# Tuning a minibinder against a C-type lectin

The target is a BpLec-like C-type lectin from Toxicofera, or possibly one domain of it: MGLSMYIGLCCLGILITNPFLGAKAASCNRDWLQKQGNCYGYFDQRLSWDDAELECQSYGPGCHLASILSSQESSLVSAYVKDKQGSSSHVWMGLRDISGKRRWRWADESTYNYKAWMAHQPDNSRKIEHCVELTKFSGFKLWNDNFCGNLNAYICKYQL

The starting design is a 63-residue minibinder: QPMSVNEVYDIFHKMSRPELIKLYRKLKERQEALAKAPDTEENRRKRDQVEMMIWIVKKLLAQ

The site consists mostly of target loops. The binder's first helix lies along target M118, A119, H120 and Q121, while its third helix meets target H90, K136 and F137 and the strand residues N144 and D145. All structures and outcomes here are computed predictions, not measurements.

Each trial mutates the template, meaning the best design so far, which is replaced only when a variant ranks better. Residues belong to the binder unless marked as the target's.

## Trial 1: Y9M

Q: Y9, in the first helix, rests against target M118 and H120 and hydrogen-bonds to target Q121. What happens with methionine here?

A: The variant ranks better and becomes the template. M9 lies against target A119 and H120, and K59 gains contact with target M118. A slimmer, flexible side chain may fit this loop well enough to outweigh the lost hydrogen bond.

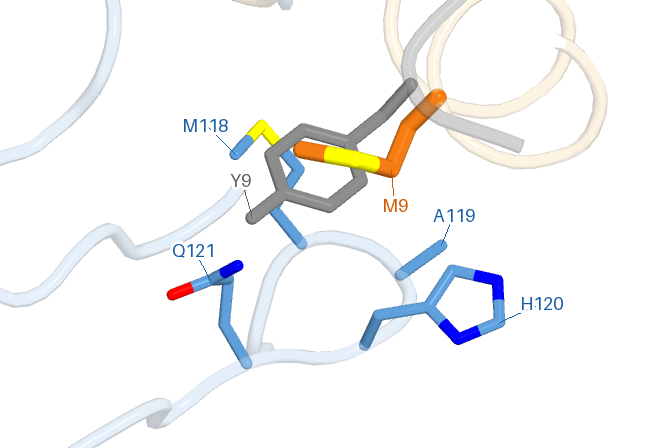
Y9M beside target M118, A119, H120 and Q121, with the old side chain gray, the new one orange and target residues blue. Dashes in these pictures mark polar contacts in a single prediction; the text counts only contacts that most of the models share.

## Trial 2: E51F and K59N

Q: In the third helix, E51 forms a salt bridge with target K136 and touches target F137. K59 forms another with target D145 and hydrogen-bonds to target Q121 and N144. How do two uncharged replacements fare?

A: They rank far worse, and no reliable bound arrangement emerges. Removing both salt bridges is a plausible cause, though the mutations cannot be judged separately.

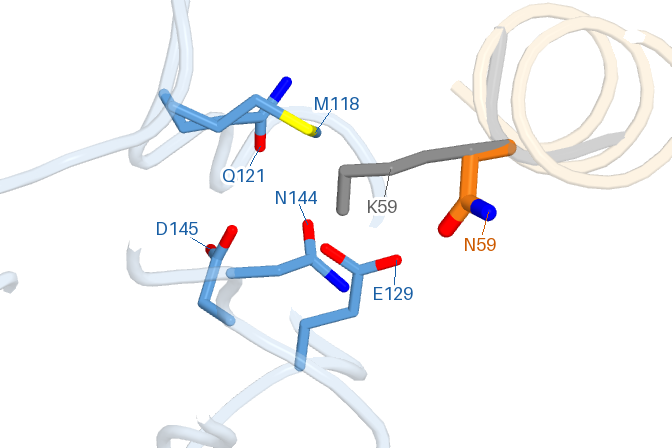
K59N overlaid on the template's pose, near target Q121, N144 and D145.

## Trial 3: D10V and M52A

Q: D10, in the first helix, hydrogen-bonds to target H120, and M52, in the third, leans on target F137. What do valine and alanine do?

A: This pair ranks worse. V10 only grazes target A119 and H120, A52 still meets target F137, and K59 loses target M118. Either the missing hydrogen bond or the smaller nonpolar surface at 52 could be responsible.

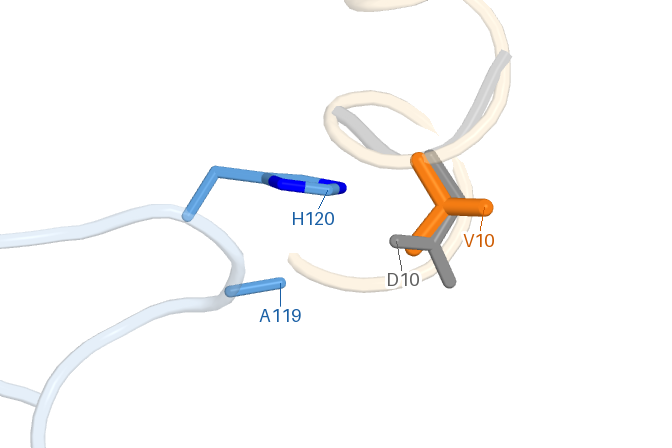
D10V with target A119 and H120.

## Trial 4: H13R

Q: H13, in the first helix, sits against target H120. What if its ring gives way to arginine?

A: The design ranks worse. R13 still reaches target H120, but M9 loses its contacts with target A119 and H120. The long, charged side chain may disturb the neighboring packing.

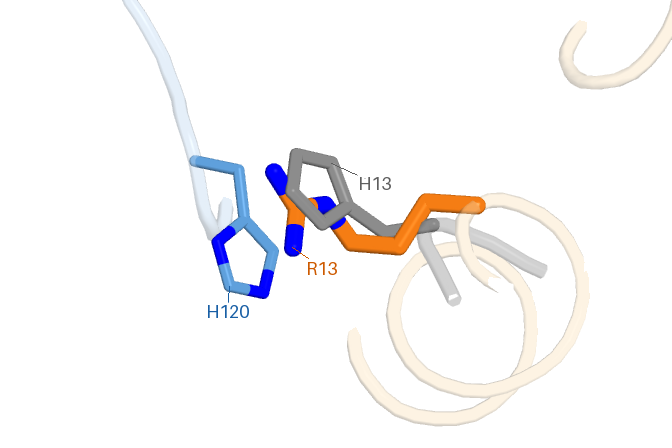
H13R with target H120.

## Trial 5: H13Y and K59N

Q: H13 touches target H120, while K59 bonds with target Q121, N144 and D145. What comes of tyrosine at 13 with asparagine at 59?

A: Together they rank better, and both enter the template. Y13 keeps the contact with target H120, whereas N59 merely brushes target N144 and N146. The larger ring may make up for the lost lysine bonds, but neither mutation is tested alone.

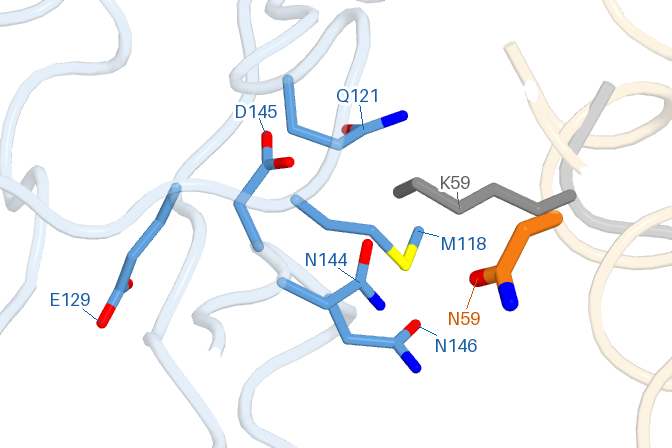
K59N with target Q121, N144, D145 and N146.

## Trial 6: K14A and E32A

Q: Neither K14, in the first helix, nor E32, in the second, makes lasting contact with the target. Does changing both to alanine matter?

A: It does: the variant ranks worse. The alanines also stay clear of the target, so contacts do not explain the result.

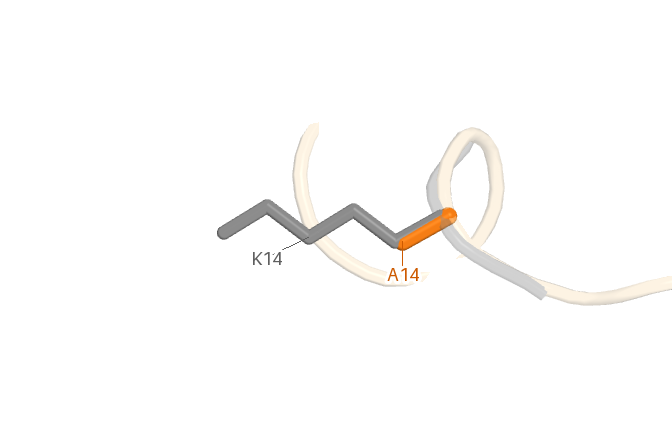
K14A, with no target residue near enough to draw.

## Trial 7: K46Q

Q: K46 lies in the third helix, with no regular partner on the target. What follows from neutral glutamine?

A: A worse ranking follows. Q46 finds no partner either, leaving the cause unclear, although the binder's overall charge might play a part.

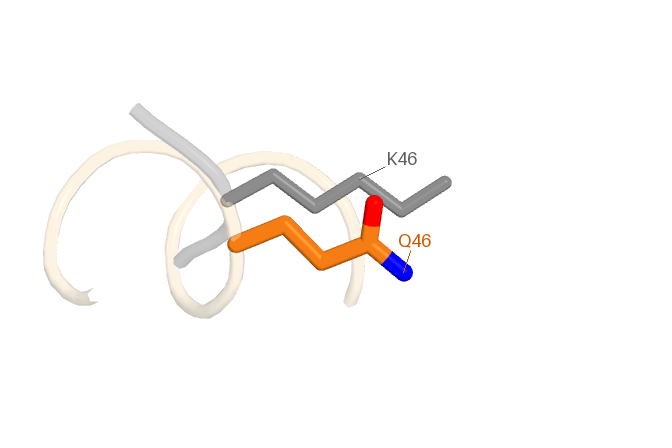
K46Q, with no target residue within drawing range.

## Trial 8: D10R

Q: D10 hydrogen-bonds to target H120. What is the effect of reversing its charge with arginine?

A: D10R ranks worse. R10 loses the bond and only skims target A119 and H120. This single mutation suggests that the histidine prefers a short hydrogen-bond acceptor as its partner.

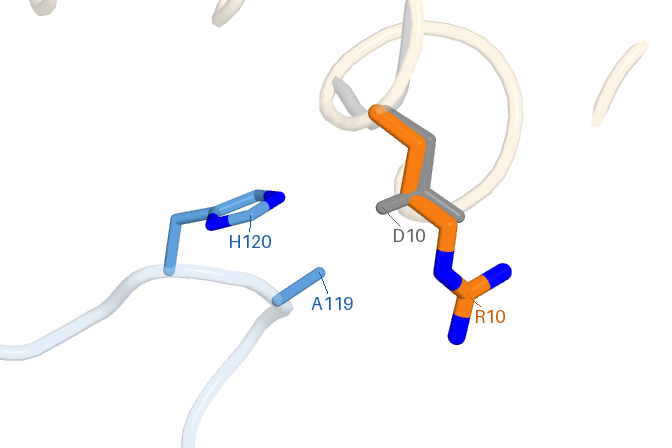
D10R with target A119 and H120.

## Trial 9: D10R and E41P

Q: Arginine again replaces D10, the partner of target H120, and proline replaces E41, a third-helix residue off the interface. How does the combination compare?

A: It ranks worse than the template. R10 now settles against target A119, and P41 remains off the interface. The new contact apparently does not offset the lost hydrogen bond and any cost of proline in a helix.

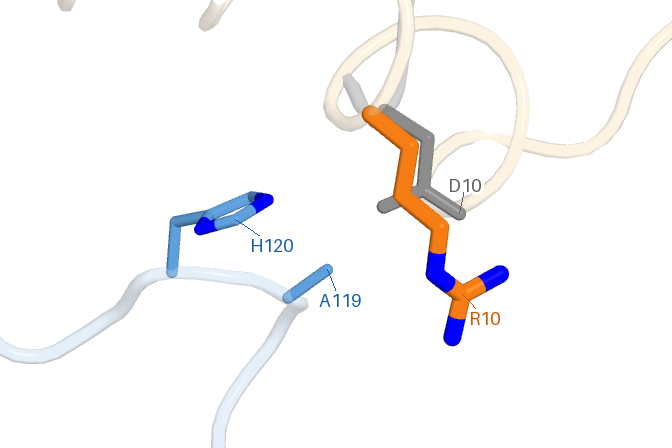
D10R near target A119 and H120.

## Trial 10: D10R and Q63R

Q: D10 bonds to target H120, and Q63, at the chain's end, touches target D123. What if both become arginine?

A: The result ranks worse. R10 meets target A119, while R63 hardly reaches target D123 and S125. No salt bridge forms with that aspartate, perhaps because the chain end is mobile.

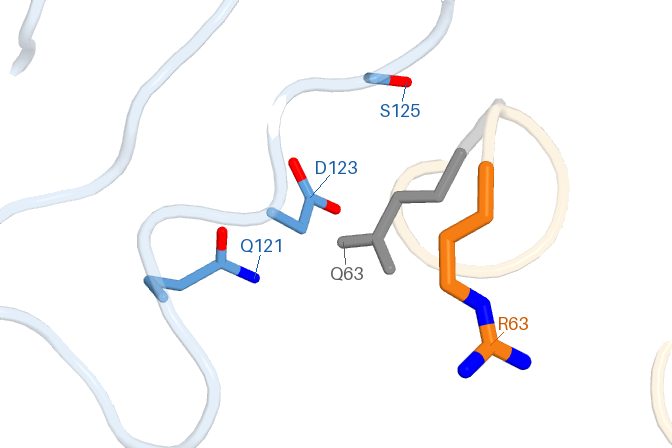
Q63R with target Q121, D123 and S125.

## Trial 11: D10R and K14A

Q: D10 has its bond to target H120, and K14 has no consistent contact. Where do arginine and alanine leave the design?

A: They leave it ranking worse. R10 makes only glancing contact with target A119 and H120, and A14 adds none. The missing bond is again a likely contributor.

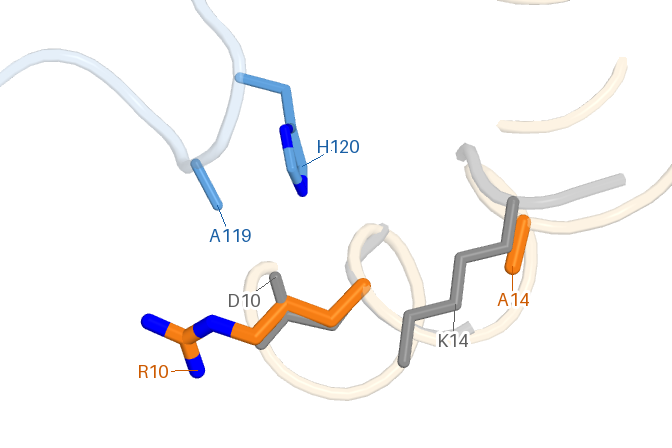
D10R and K14A with target A119 and H120.

## Trial 12: Y13F and E51Q

Q: Y13 rests on target H120, and E51 pairs with target K136. What happens when the first loses its hydroxyl and the second its charge?

A: The variant ranks far worse and cannot be placed on the target with confidence. Glutamine keeps glutamate's size but cannot form a salt bridge, which points to charge at 51, though Y13F may contribute.

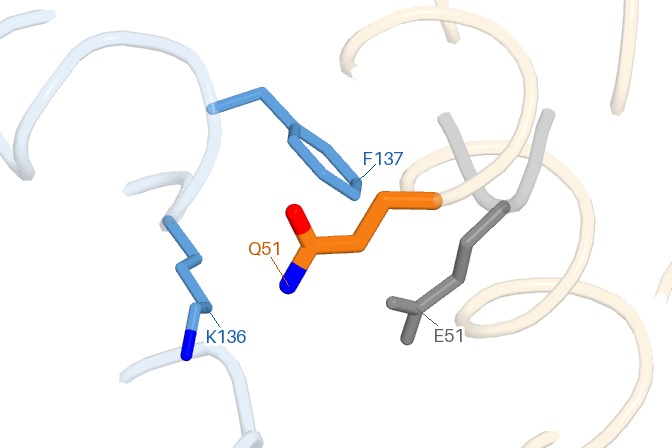
E51Q with target K136 and F137.

## Trial 13: Y13F and E51R

Q: Phenylalanine again replaces Y13 beside target H120. What if E51, next to target K136 and F137, becomes arginine alongside it?

A: This too ranks far worse, with no dependable pose. R51 would put a positive charge beside target K136, so repulsion plausibly replaces attraction.

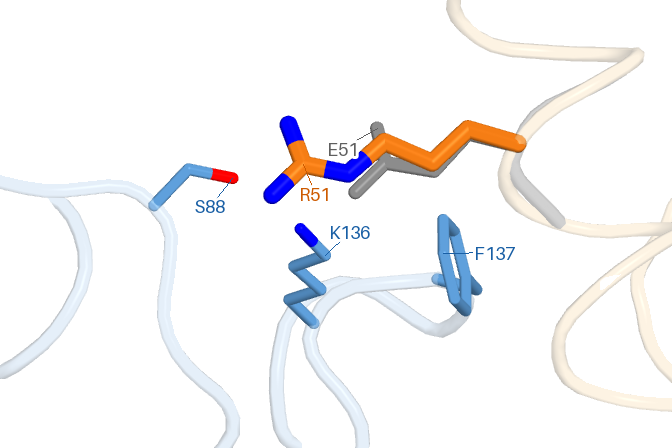
E51R overlaid on the template's pose, near target S88, K136 and F137.

## Trial 14: N6H and D10G

Q: In the first helix, N6 hydrogen-bonds to the backbone of target A119, and D10 to target H120. How do histidine and glycine serve?

A: The pair ranks far worse. H6 keeps the backbone bond and adds contact with target M118 and L142, and W55 gains target T135, but G10 scarcely meets target H120. Glycine gives up a hydrogen bond and may loosen the helix, although H6 could share the blame.

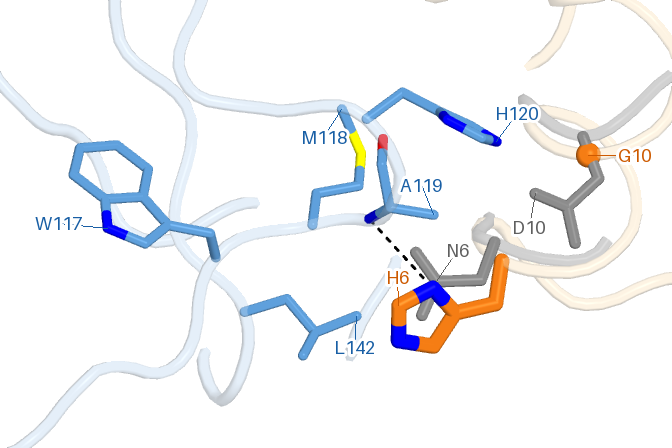
N6H and D10G with target M118, A119, H120 and L142.

## Trial 15: E51D and M52I

Q: E51 pairs with target K136, and both E51 and M52 lie against target F137. What about a shorter acid at 51 and branched isoleucine at 52?

A: The ranking is far worse, and the bound position is uncertain. Aspartate may be too short for the salt bridge, or isoleucine may fit the helix poorly.

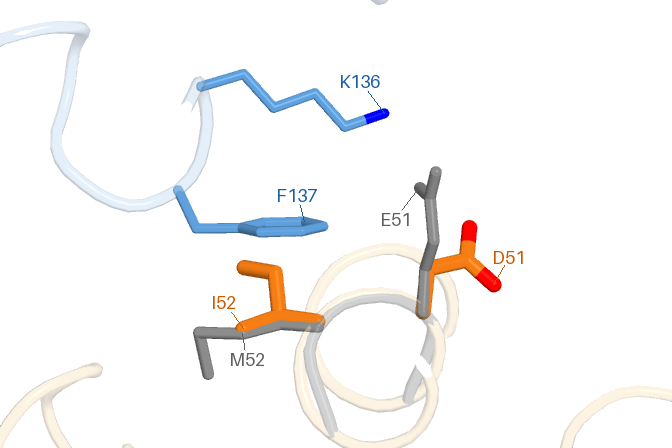
E51D and M52I overlaid on the template's pose, near target K136 and F137.

## Trial 16: K58E and N59K

Q: In the third helix, K58 has no stable target contact, and N59 just brushes target N144 and N146. What results from glutamate at 58 and lysine back at 59?

A: This variant ranks better and takes over as the template. K59 regains its salt bridge and backbone bond with target D145, its hydrogen bonds to target Q121 and N144, and contact with target M118. That network probably helps, though E58, which stays off the target, may also contribute.

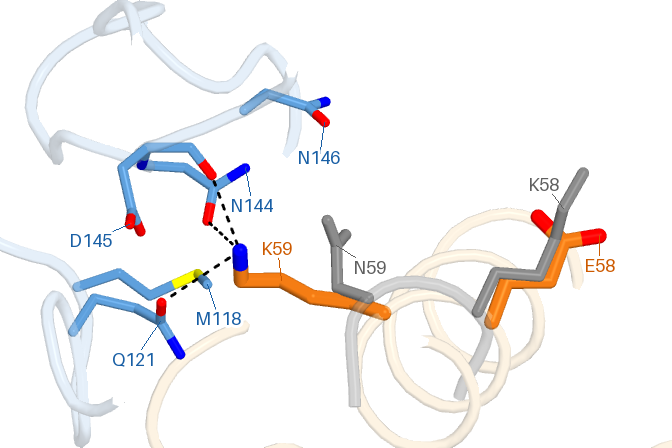
N59K and K58E with target M118, Q121, N144 and D145.

## Trial 17: M52N and A62V

Q: M52 touches target F137, and the backbone of A62, late in the third helix, hydrogen-bonds to target R126. How do asparagine and valine compare?

A: They rank worse. N52 still touches target F137, while V62 trades the backbone bond for contact with target F147. W55 gains target T135, and K59 no longer presses against target Q121. The cost may come from the lost bond or from a polar amide beside an aromatic ring.

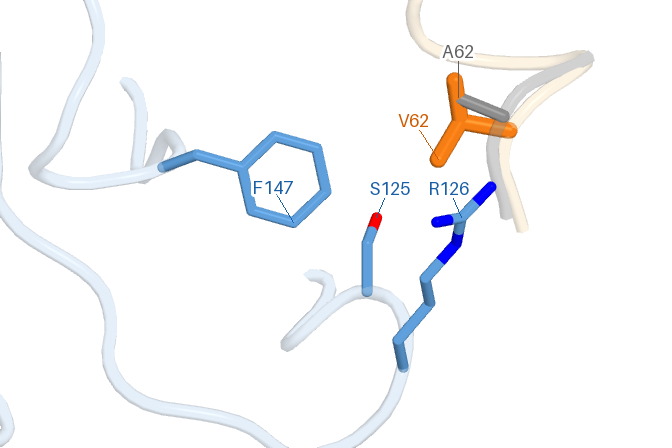
A62V with target S125, R126 and F147.

## Trial 18: M9N

Q: M9 nestles against target A119 and H120. What does a shorter, polar asparagine bring?

A: It brings a worse ranking. N9 hydrogen-bonds to the backbone of target A119 but loses methionine's packing. As with tyrosine, a hydrogen bond here seems worth less than a close nonpolar fit.

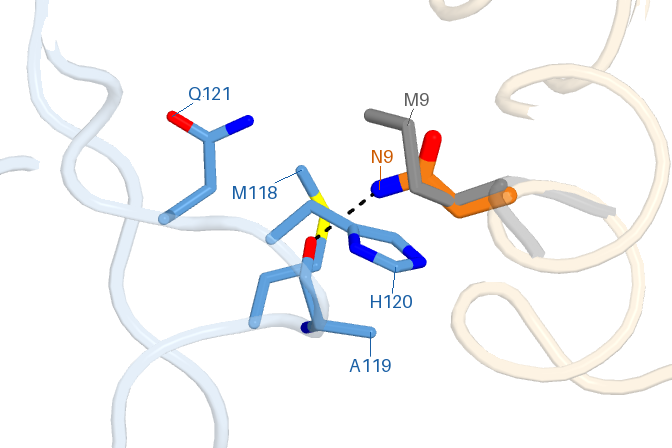
M9N with target M118, A119, H120 and Q121.

## Trial 19: Y13K and A62S

Q: Y13 lies on target H120, and the A62 backbone bonds to target R126. What happens with lysine and serine?

A: The design ranks worse. K13 still contacts target H120, but S62 has no lasting target contact. The result echoes H13R in suggesting that a ring suits position 13, though the lost backbone bond could also explain it.

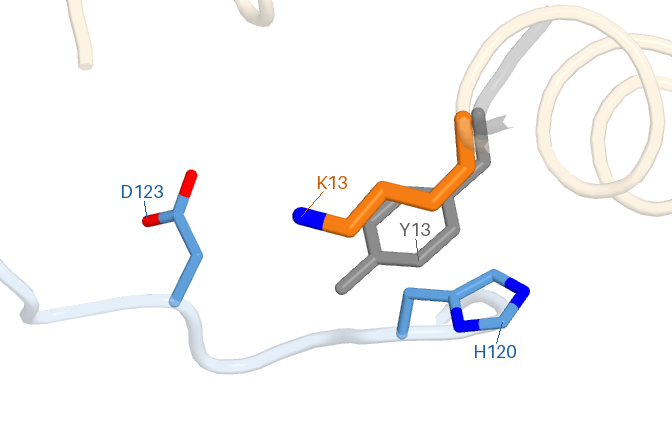
Y13K with target H120 and D123.

## The resulting design

The best design comes from trial 16 and carries Y9M, H13Y and K58E: QPMSVNEVMDIFYKMSRPELIKLYRKLKERQEALAKAPDTEENRRKRDQVEMMIWIVEKLLAQ

It ranks far better than the start, and its interface is predicted with confidence.

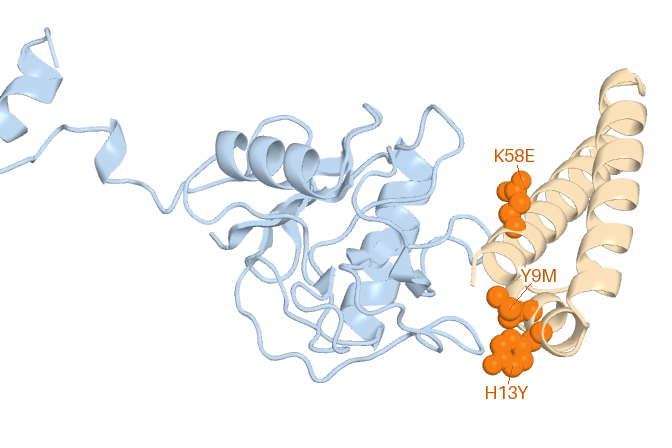
The whole complex, with the target pale blue, the binder pale orange and the side chains changed by Y9M, H13Y and K58E as orange spheres.

## What this target wants

Along the target loop from M118 to Q121, the predictions favor flexible, nonpolar methionine at binder position 9, aspartate at 10 to bond with target H120, and probably an aromatic ring at 13. V5 adds nonpolar contact, and N6 bonds to the backbone of target A119.

On the third helix, they favor glutamate at 51 opposite target K136. Every variant that changes it ranks far worse, although each carries a second mutation. M52 and W55 cover target F137, with W55 also bonding to target H90, but neither W55 nor V5 is tested. Lysine at 59 appears useful opposite target D145 without being essential, and alanine at 62 preserves a backbone bond to target R126.

The predictions weigh against arginine at 10 or 13, asparagine at 9, and giving up the acids at 10 and 51. Extra contacts do not guarantee stronger predicted binding, and mutations away from the interface can still carry a cost.